# Side-chain swaps in a minibinder against a Megamonas flavodoxin-like protein

The binder covered a surface of the Megamonas flavodoxin-like domain-containing protein made largely of loops. One loop carried neighbouring tryptophans, another a run of glycines, and a helix alongside presented a tyrosine, valines and a lysine.

Target sequence: MSNTLIVYYSHSGNTRKMAKIIAEQLHADCLEIISQKPYPQAYNAVVNQAKHEISQNYQPDIKDIQIDLNKYSTIFIGSPNWWSTIAPPILTFIMQNQNHLINKEVIPFCTHGGGGFGHIPQDIKKLCPQSKILTGLASYDNTASNTDIHKWLTKINIL

Starting binder sequence: DFDFDLSDEELLRYVFSSKDRYLIVRELARRRGISEDDEEFEFLARKASSLGGYDAYEFLKRFVYGDFE

Predicted complex (target, then binder):
């Protein structure tokens, strides 16, 4: 049993694929964050809803978490890059669990459409000021490879 | 000369013309911490310049919006 948890939200499956590769390499537990009300499938609808929610710092309801976060010293937080930041379900997770992230290593990862991380690491640091934020990885679309992830995890001394 | 007080979405409206496209790509990248010296920027600029106007707009739209697909 690893002291590492991979927490992620995924809309299109890209972030989930990246999370599974990380978890397989680390033999880590996974926690997928699921919004109570799913986002629409239509591209323009989800883009516009996300823009509005992000502009309002909206925290959508998420399904209950059945994992004891206190068991883990290292937490990966994965999100699609939405409008240069984390998706709102990840904001909900962080805000509900801020006390459980204190003094932990927190490692961001994201999938993106070309804009890289955007402001995601800085946004997570602001939300988790008492966490040690390690260097994350941003992956274009669904292109994250086992080799790139392995190099990253080795470089940050997790592997 | 281009006005960089515009939002990301407003800047996208000008990428149909190749005239301002490099400057807009540079500014969109800069806003995200991607400098002209980064390999990421070289890819973005080369890709955007290789595309026609509608294709460049669609490409940079994904850059601005993020991973929704």
């Amino acid at each position: 049993m690893s002291n590492t948890l991979i927490v992620y939200y995924s809309h299109s499956g890209n972030t989930r694929k990246m999370a599974k590769i990380i978890a397989e390499q680390l033999h880590a537990d996974c926690l997928e964050i699921i919004s109570q009300k799913p986002y629409p499938q239509a591209y323009n609808a989800v883009v516009n809803q996300a823009k509005h929610e992000i502009s309002q710092n909206y925290q959508p309801d998420i399904k209950d978490i059945q994992i004891d976060l206190n068991k883990y010293s290292t937490i990966f937080i994965g999100s699609p890059n939405w409008w240069s930041t984390i998706a709102p379900p990840i904001l909900t997770f962080i805000m509900q669990n801020q006390n459980h992230l204190i003094n932990k290593e927190v490692i961001p990862f994201c999938t993106h459409g070309g804009g890289g991380f955007g402001h995601i690491p800085q946004d997570i640091k602001k939300l988790c000021p008492q966490s040690k934020i390690l260097t994350g990885l941003a992956s274009y679309d669904n292109t994250a490879s086992n080799t790139d992830i392995h190099k990253w995890l080795t470089k940050i001394n997790i592997l | 000369d281009f006005d960089f007080d515009l939002s990301d979405e407003e800047l996208l409206r000008y990428v149909f013309s190749s005239k301002d496209r490099y400057l807009i790509v540079r500014e969109l990248a800069r806003r995200r911490g991607i400098s002209e010296d980064d390999e990421e920027f070289e890819f973005l600029a080369r890709k955007a310049s290789s595309l026609g106007g509608y294709d460049a707009y669609e490409f940079l739209k994904r850059f601005v919006y993020g991973d929704f697909e």

All structures and binding effects described here came from prediction, and none was measured in a laboratory. Each mutant carried a single swap and was compared with the template, meaning the best design up to that point.

## 1. Phe63 to Arg

Binder Phe63, in the fourth helix, lay against the target's Gly114 and Gly115. The predicted call for arginine was much reduced binding. The mutant could not be placed reliably on the target. Glycines offer no side chain to pair with, so a long, charged residue was probably a poor substitute for a nonpolar ring.

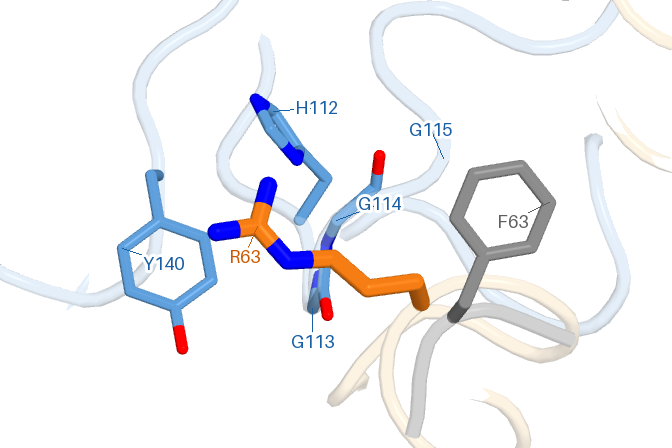
Phe63 to Arg, laid onto the template's pose near target Gly113 to Gly115, with the old side chain gray, the new one orange and target residues blue. Throughout, dashed lines are the polar contacts of just the one model drawn; the discussion ignores those that don't recur across predictions.

## 2. Val64 to Ala

Binder Val64 touched the target's Trp83. Against the template, the computed outcome for alanine was a loss. Ala64 made no consistent target contact, presumably being too short to reach the ring. Elsewhere, binder Lys61 and Arg62 met target Tyr43 and Gly113 respectively, while binder Arg32 lost its hydrogen bond to target Ser84.

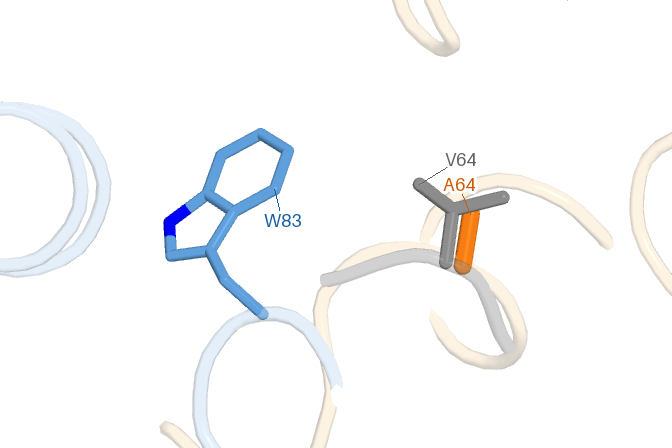
Val64 to Ala beside target Trp83.

## 3. Phe63 to Tyr

Tyrosine added a hydroxyl to the binder ring that covered target Gly114 and Gly115. With this swap, the modelled interaction was badly undermined. No dependable binding arrangement emerged, suggesting that the site had little room for extra length or a polar tip.

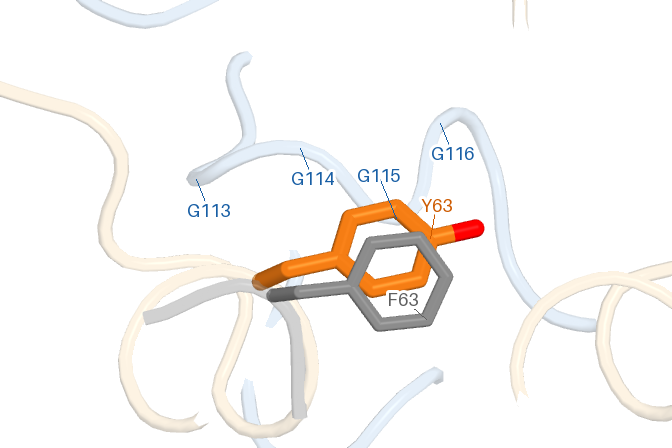
Phe63 to Tyr, laid onto the template's pose near target Gly113 to Gly116.

## 4. Phe68 to Leu

Phe68, in the binder's tail, nestled among the target's Tyr43, Val46, Val47, Ala50, Trp82 and Trp83. After the swap to leucine, the binder was predicted to bind far more loosely. Its position became uncertain. Leucine is also hydrophobic, but probably could not fill this aromatic-lined pocket as a broad, flat ring did.

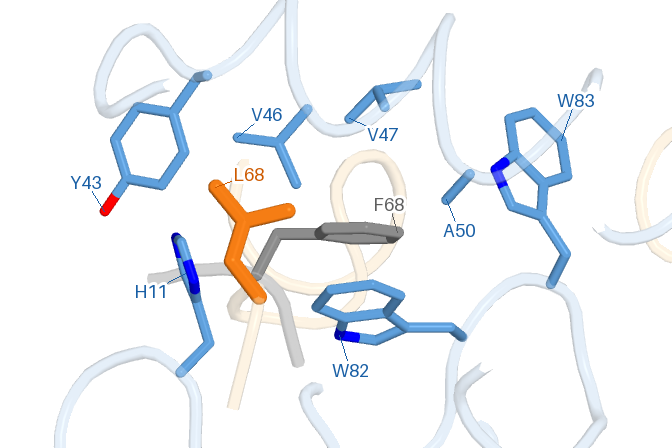
Phe68 to Leu among target Tyr43, Val46, Val47, Ala50, Trp82 and Trp83.

## 5. Tyr65 to Trp

Binder Tyr65 rested against target Tyr43, Val47 and Trp83, and shared a backbone hydrogen bond with Trp83. Owing to the tryptophan swap, the predicted complex weakened sharply. No trustworthy placement was found, perhaps because the larger ring system fitted awkwardly between these residues.

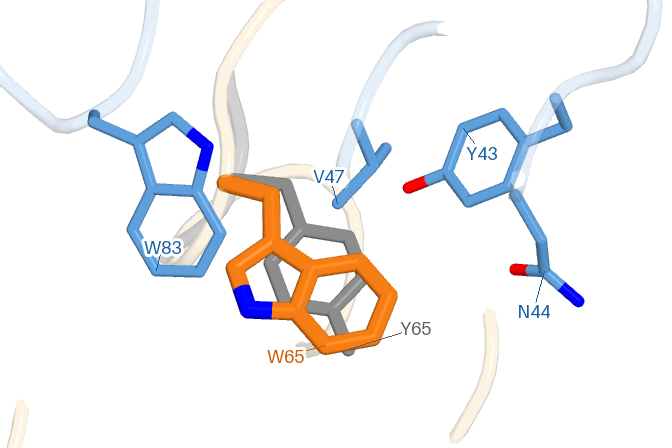
Tyr65 to Trp near target Tyr43, Val47 and Trp83.

## 6. Phe63 to Leu

Here an aliphatic side chain replaced the binder's ring over target Gly114 and Gly115. The prediction for leucine was enhanced binding, and this mutant became the template.

Leu63 kept both contacts and added a backbone-to-backbone hydrogen bond with target Gly113. Binder Ile34, Phe43 and Leu44 also reached target Gly115, Tyr140 and Gly114, respectively. A smaller nonpolar residue may have let the binder settle closer to the glycine loop.

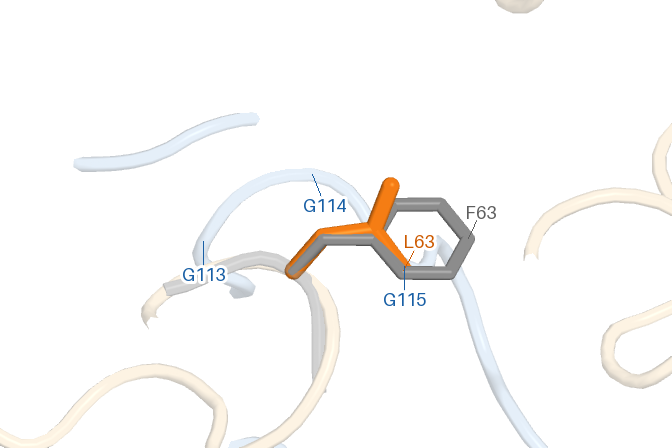
Phe63 to Leu beside target Gly113, Gly114 and Gly115.

## 7. Arg62 to Tyr

In the new template, binder Arg62 touched target Gly113 and formed a salt bridge with Asp141. The modelled outcome for tyrosine was a large loss. The mutant had no well-defined position on the target. A neutral ring cannot form that salt bridge, which likely explained part of the damage.

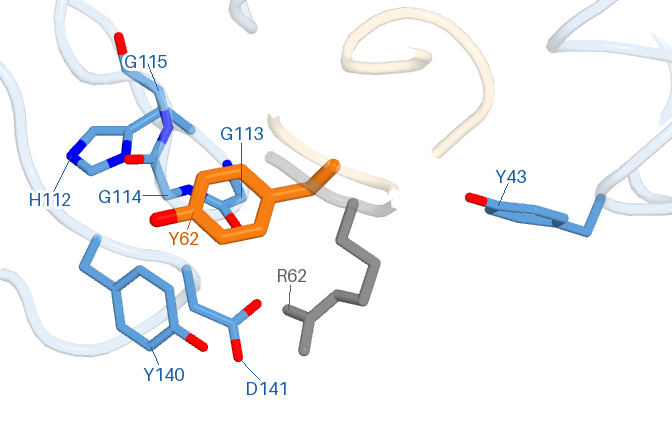
Arg62 to Tyr, laid onto the template's pose near target Gly113, Tyr140 and Asp141.

## 8. Glu9 to Asp

Glu9, in the binder's first helix, formed a salt bridge with target Lys51 and leaned against Trp83. Due to the swap to aspartate, the predicted interaction was severely weakened. Asp9 kept the salt bridge but no longer reached Trp83. Charge alone was apparently insufficient, and glutamate's extra methylene may have let it serve both partners.

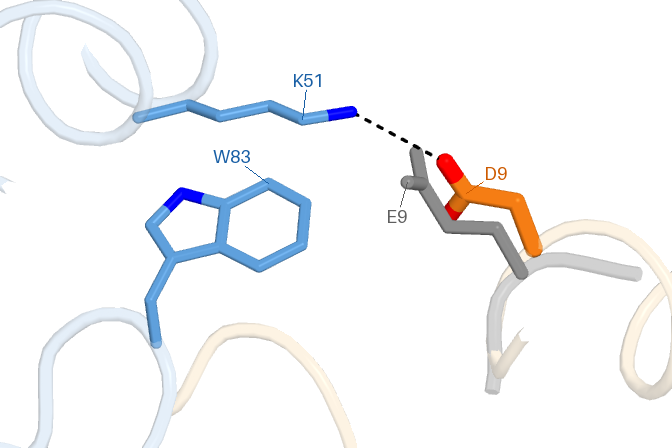
Glu9 to Asp near target Lys51 and Trp83.

## 9. Tyr65 to Asn

Asparagine put a small amide where the binder's tyrosine had met target Tyr43, Val47 and Trp83. After this swap, the binder was expected to hold far less tightly.

Asn65 only grazed Val47 and Trp83, and the binder shifted. Its Glu9 lost target Lys51 and Trp83, and its Arg32 left Gly115. Binder Glu40 instead met target Gly116 and the Phe117 backbone, while binder Lys47 reached Tyr140. The tyrosine ring had probably helped fix the binder's orientation.

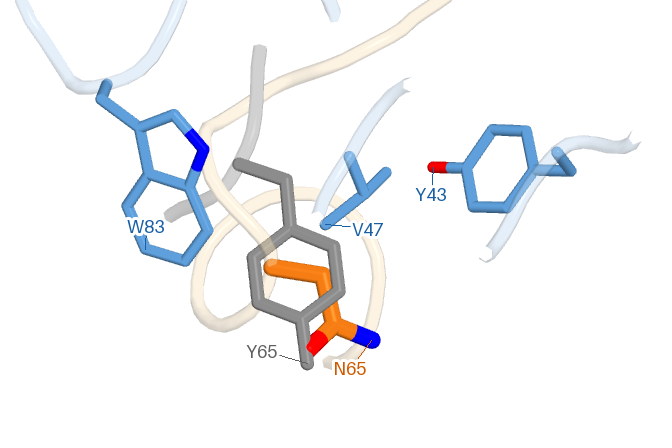
Tyr65 to Asn near target Tyr43, Val47 and Trp83.

## 10. Arg32 to Lys

Arg32, in the binder's second helix, hydrogen-bonded to target Ser84 and touched Gly115. With lysine there, the computed complex weakened greatly. The binder's placement was unresolved. Lysine preserved the charge, so arginine's longer reach or flat guanidinium group may have been what mattered.

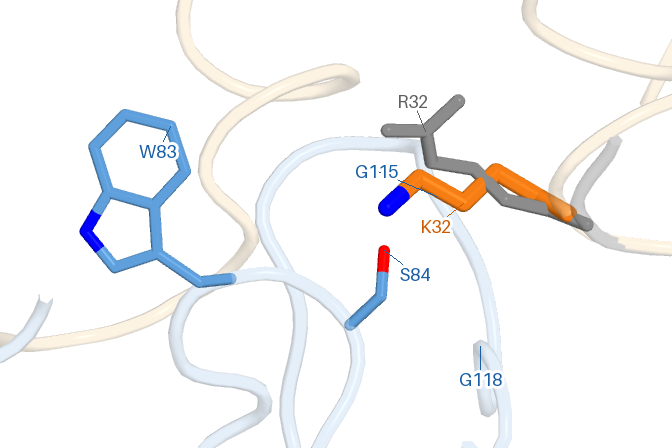
Arg32 to Lys, laid onto the template's pose near target Ser84 and Gly115.

## 11. Leu63 to Ala

Binder Leu63 covered target Gly114 and Gly115 and made a backbone hydrogen bond with Gly113. The predicted call for alanine was greatly reduced binding. Ala63 retained only the Gly114 contact. A lone methyl group probably supplied too little nonpolar bulk, whether against the loop or within the binder itself.

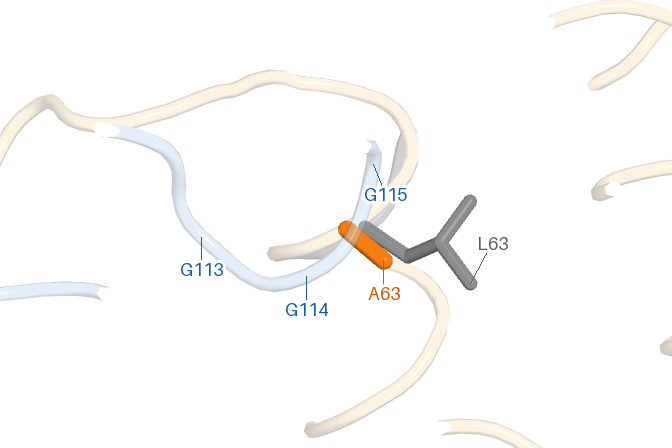
Leu63 to Ala beside target Gly113, Gly114 and Gly115.

## 12. Asp67 to Val

Asp67, in the binder's tail, hydrogen-bonded to target Asn14 and Thr111 and made backbone-mediated bonds with Asn81 and Trp82. It also touched Pro80 and His112, and sat near the like-charged Asp141. The computed result for valine was a heavy loss. No reliable complex emerged, plausibly because a branched hydrocarbon could not satisfy this pocket's polar groups.

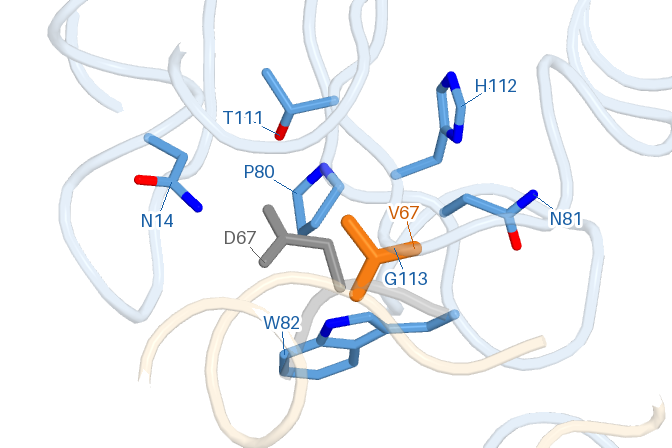
Asp67 to Val among target Asn14, Asn81, Trp82, Thr111 and His112.

## 13. Leu63 to Val

Valine shortened the binder residue that met target Gly113, Gly114 and Gly115. Due to this swap, the predicted interaction was reinforced, and the mutant became the template.

Val63 touched only Gly114. Binder Phe59 gained a contact with target Tyr140, while binder Ile34 lost Gly115. The contacts did not readily explain the gain, since alanine had also touched just Gly114. Valine's compact, branched shape may simply have filled the space better.

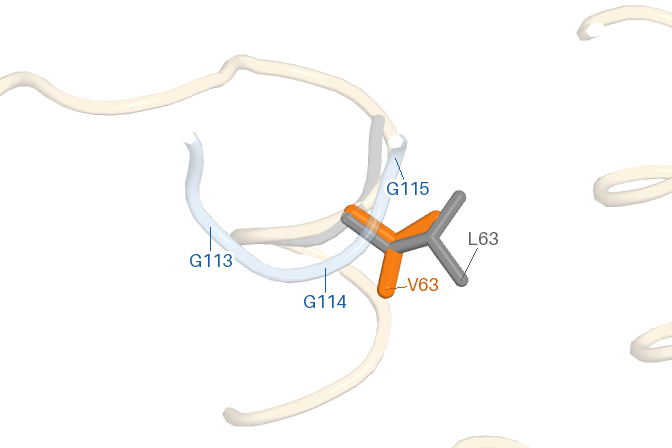
Leu63 to Val beside target Gly113, Gly114 and Gly115.

## 14. Tyr65 to Trp

This swap returned on the Val63 template, where binder Tyr65 still met target Tyr43, Val47 and Trp83. Afterwards, the binder was predicted to bind more loosely, though the drop was smaller than before. Trp65 kept those contacts and the backbone hydrogen bond with Trp83, so they left the loss unexplained. A poorer fit of the larger ring remained possible.

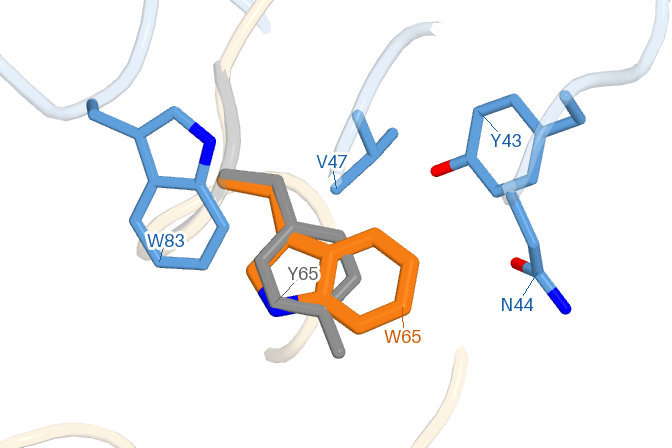
Tyr65 to Trp near target Tyr43, Asn44, Val47 and Trp83.

## 15. Val63 to Thr

Binder Val63 sat against target Gly114, and threonine exchanged one of its methyl groups for a hydroxyl. Owing to this swap, the modelled complex weakened markedly. Thr63 still touched Gly114. With shape and contact nearly unchanged, the likely cost was burying a polar group without a partner.

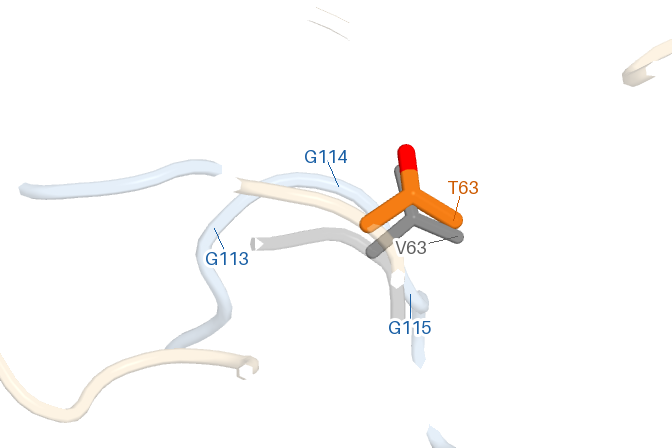
Val63 to Thr beside target Gly113, Gly114 and Gly115.

## 16. Asp67 to Asn

Asparagine removed the charge from binder Asp67, which bonded to target Asn14 and Thr111 and lay near Asp141. The prediction was essentially unchanged binding, and the template kept aspartate.

Asn67 preserved the hydrogen bonds, including those with target Asn81 and Trp82. It shed the like-charge pairing but also some packing against Asn14 and Pro80. Taken with the valine mutant, this suggested that hydrogen bonding mattered more than charge.

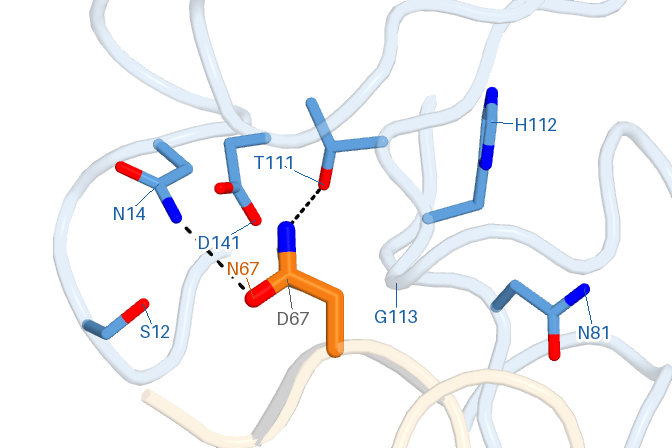
Asp67 to Asn near target Asn14, Asn81, Thr111 and Asp141.

## 17. Val63 to Asn

This swap placed an amide where binder Val63 touched target Gly114. Relative to the template, the predicted outcome was a steep loss. The mutant could not be positioned with any certainty, consistent with the poor showing of every polar residue tried here.

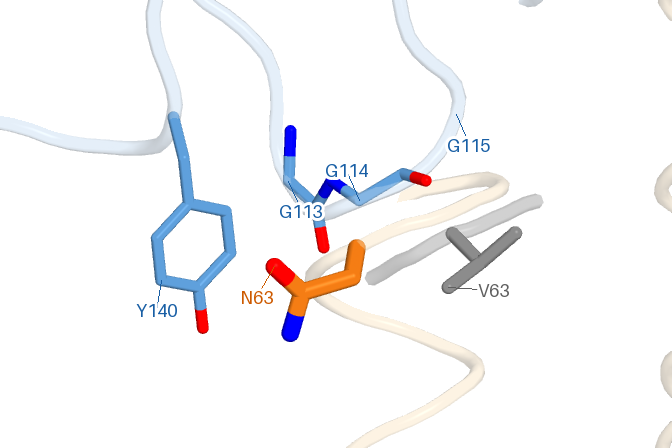
Val63 to Asn, laid onto the template's pose near target Gly113 to Gly115 and Tyr140.

## The best design and what the target wants

The best design was mutant 13, which differed from the start only by Phe63 to Val, reached by way of leucine. It was predicted to bind far better than the starting binder, with a confidently modelled interface.

Final binder sequence: DFDFDLSDEELLRYVFSSKDRYLIVRELARRRGISEDDEEFEFLARKASSLGGYDAYEFLKRVVYGDFE

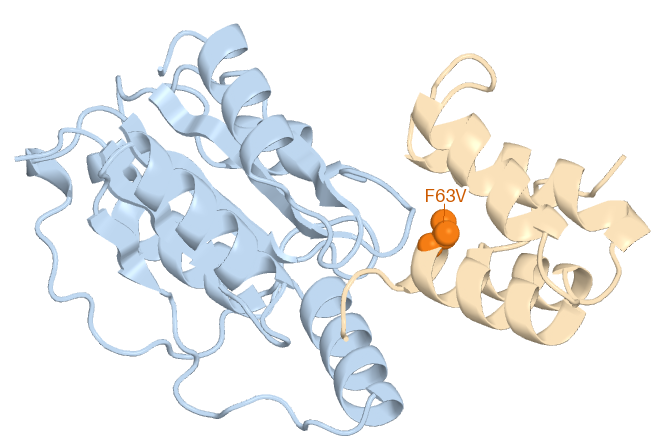
The final complex, with the target pale blue, the binder pale orange and the changed side chain, Val63, as orange spheres.

Against the target's glycine loop, the predictions favored a medium-sized aliphatic residue at binder position 63, with valine ahead of leucine. On the hydrophobic patch around target Tyr43, Val47 and Trp83, they favored binder Phe68 and Tyr65, with valine preferred to alanine at neighbouring position 64.

The pocket at target Asn14 and Thr111 appeared to want a small hydrogen-bonding residue at binder position 67, either aspartate or asparagine. Long charged side chains were favored around it and across the interface: binder Glu9 for target Lys51 and Trp83, Arg62 for Asp141, and Arg32 beside Gly115.

The predictions argued against polar, aromatic or very small residues at binder position 63, resizing the aromatics at 65 and 68, and putting a hydrophobic residue at 67. They also disfavored trading Arg62's charge for a ring, or shortening Glu9 or Arg32, even with the charge preserved.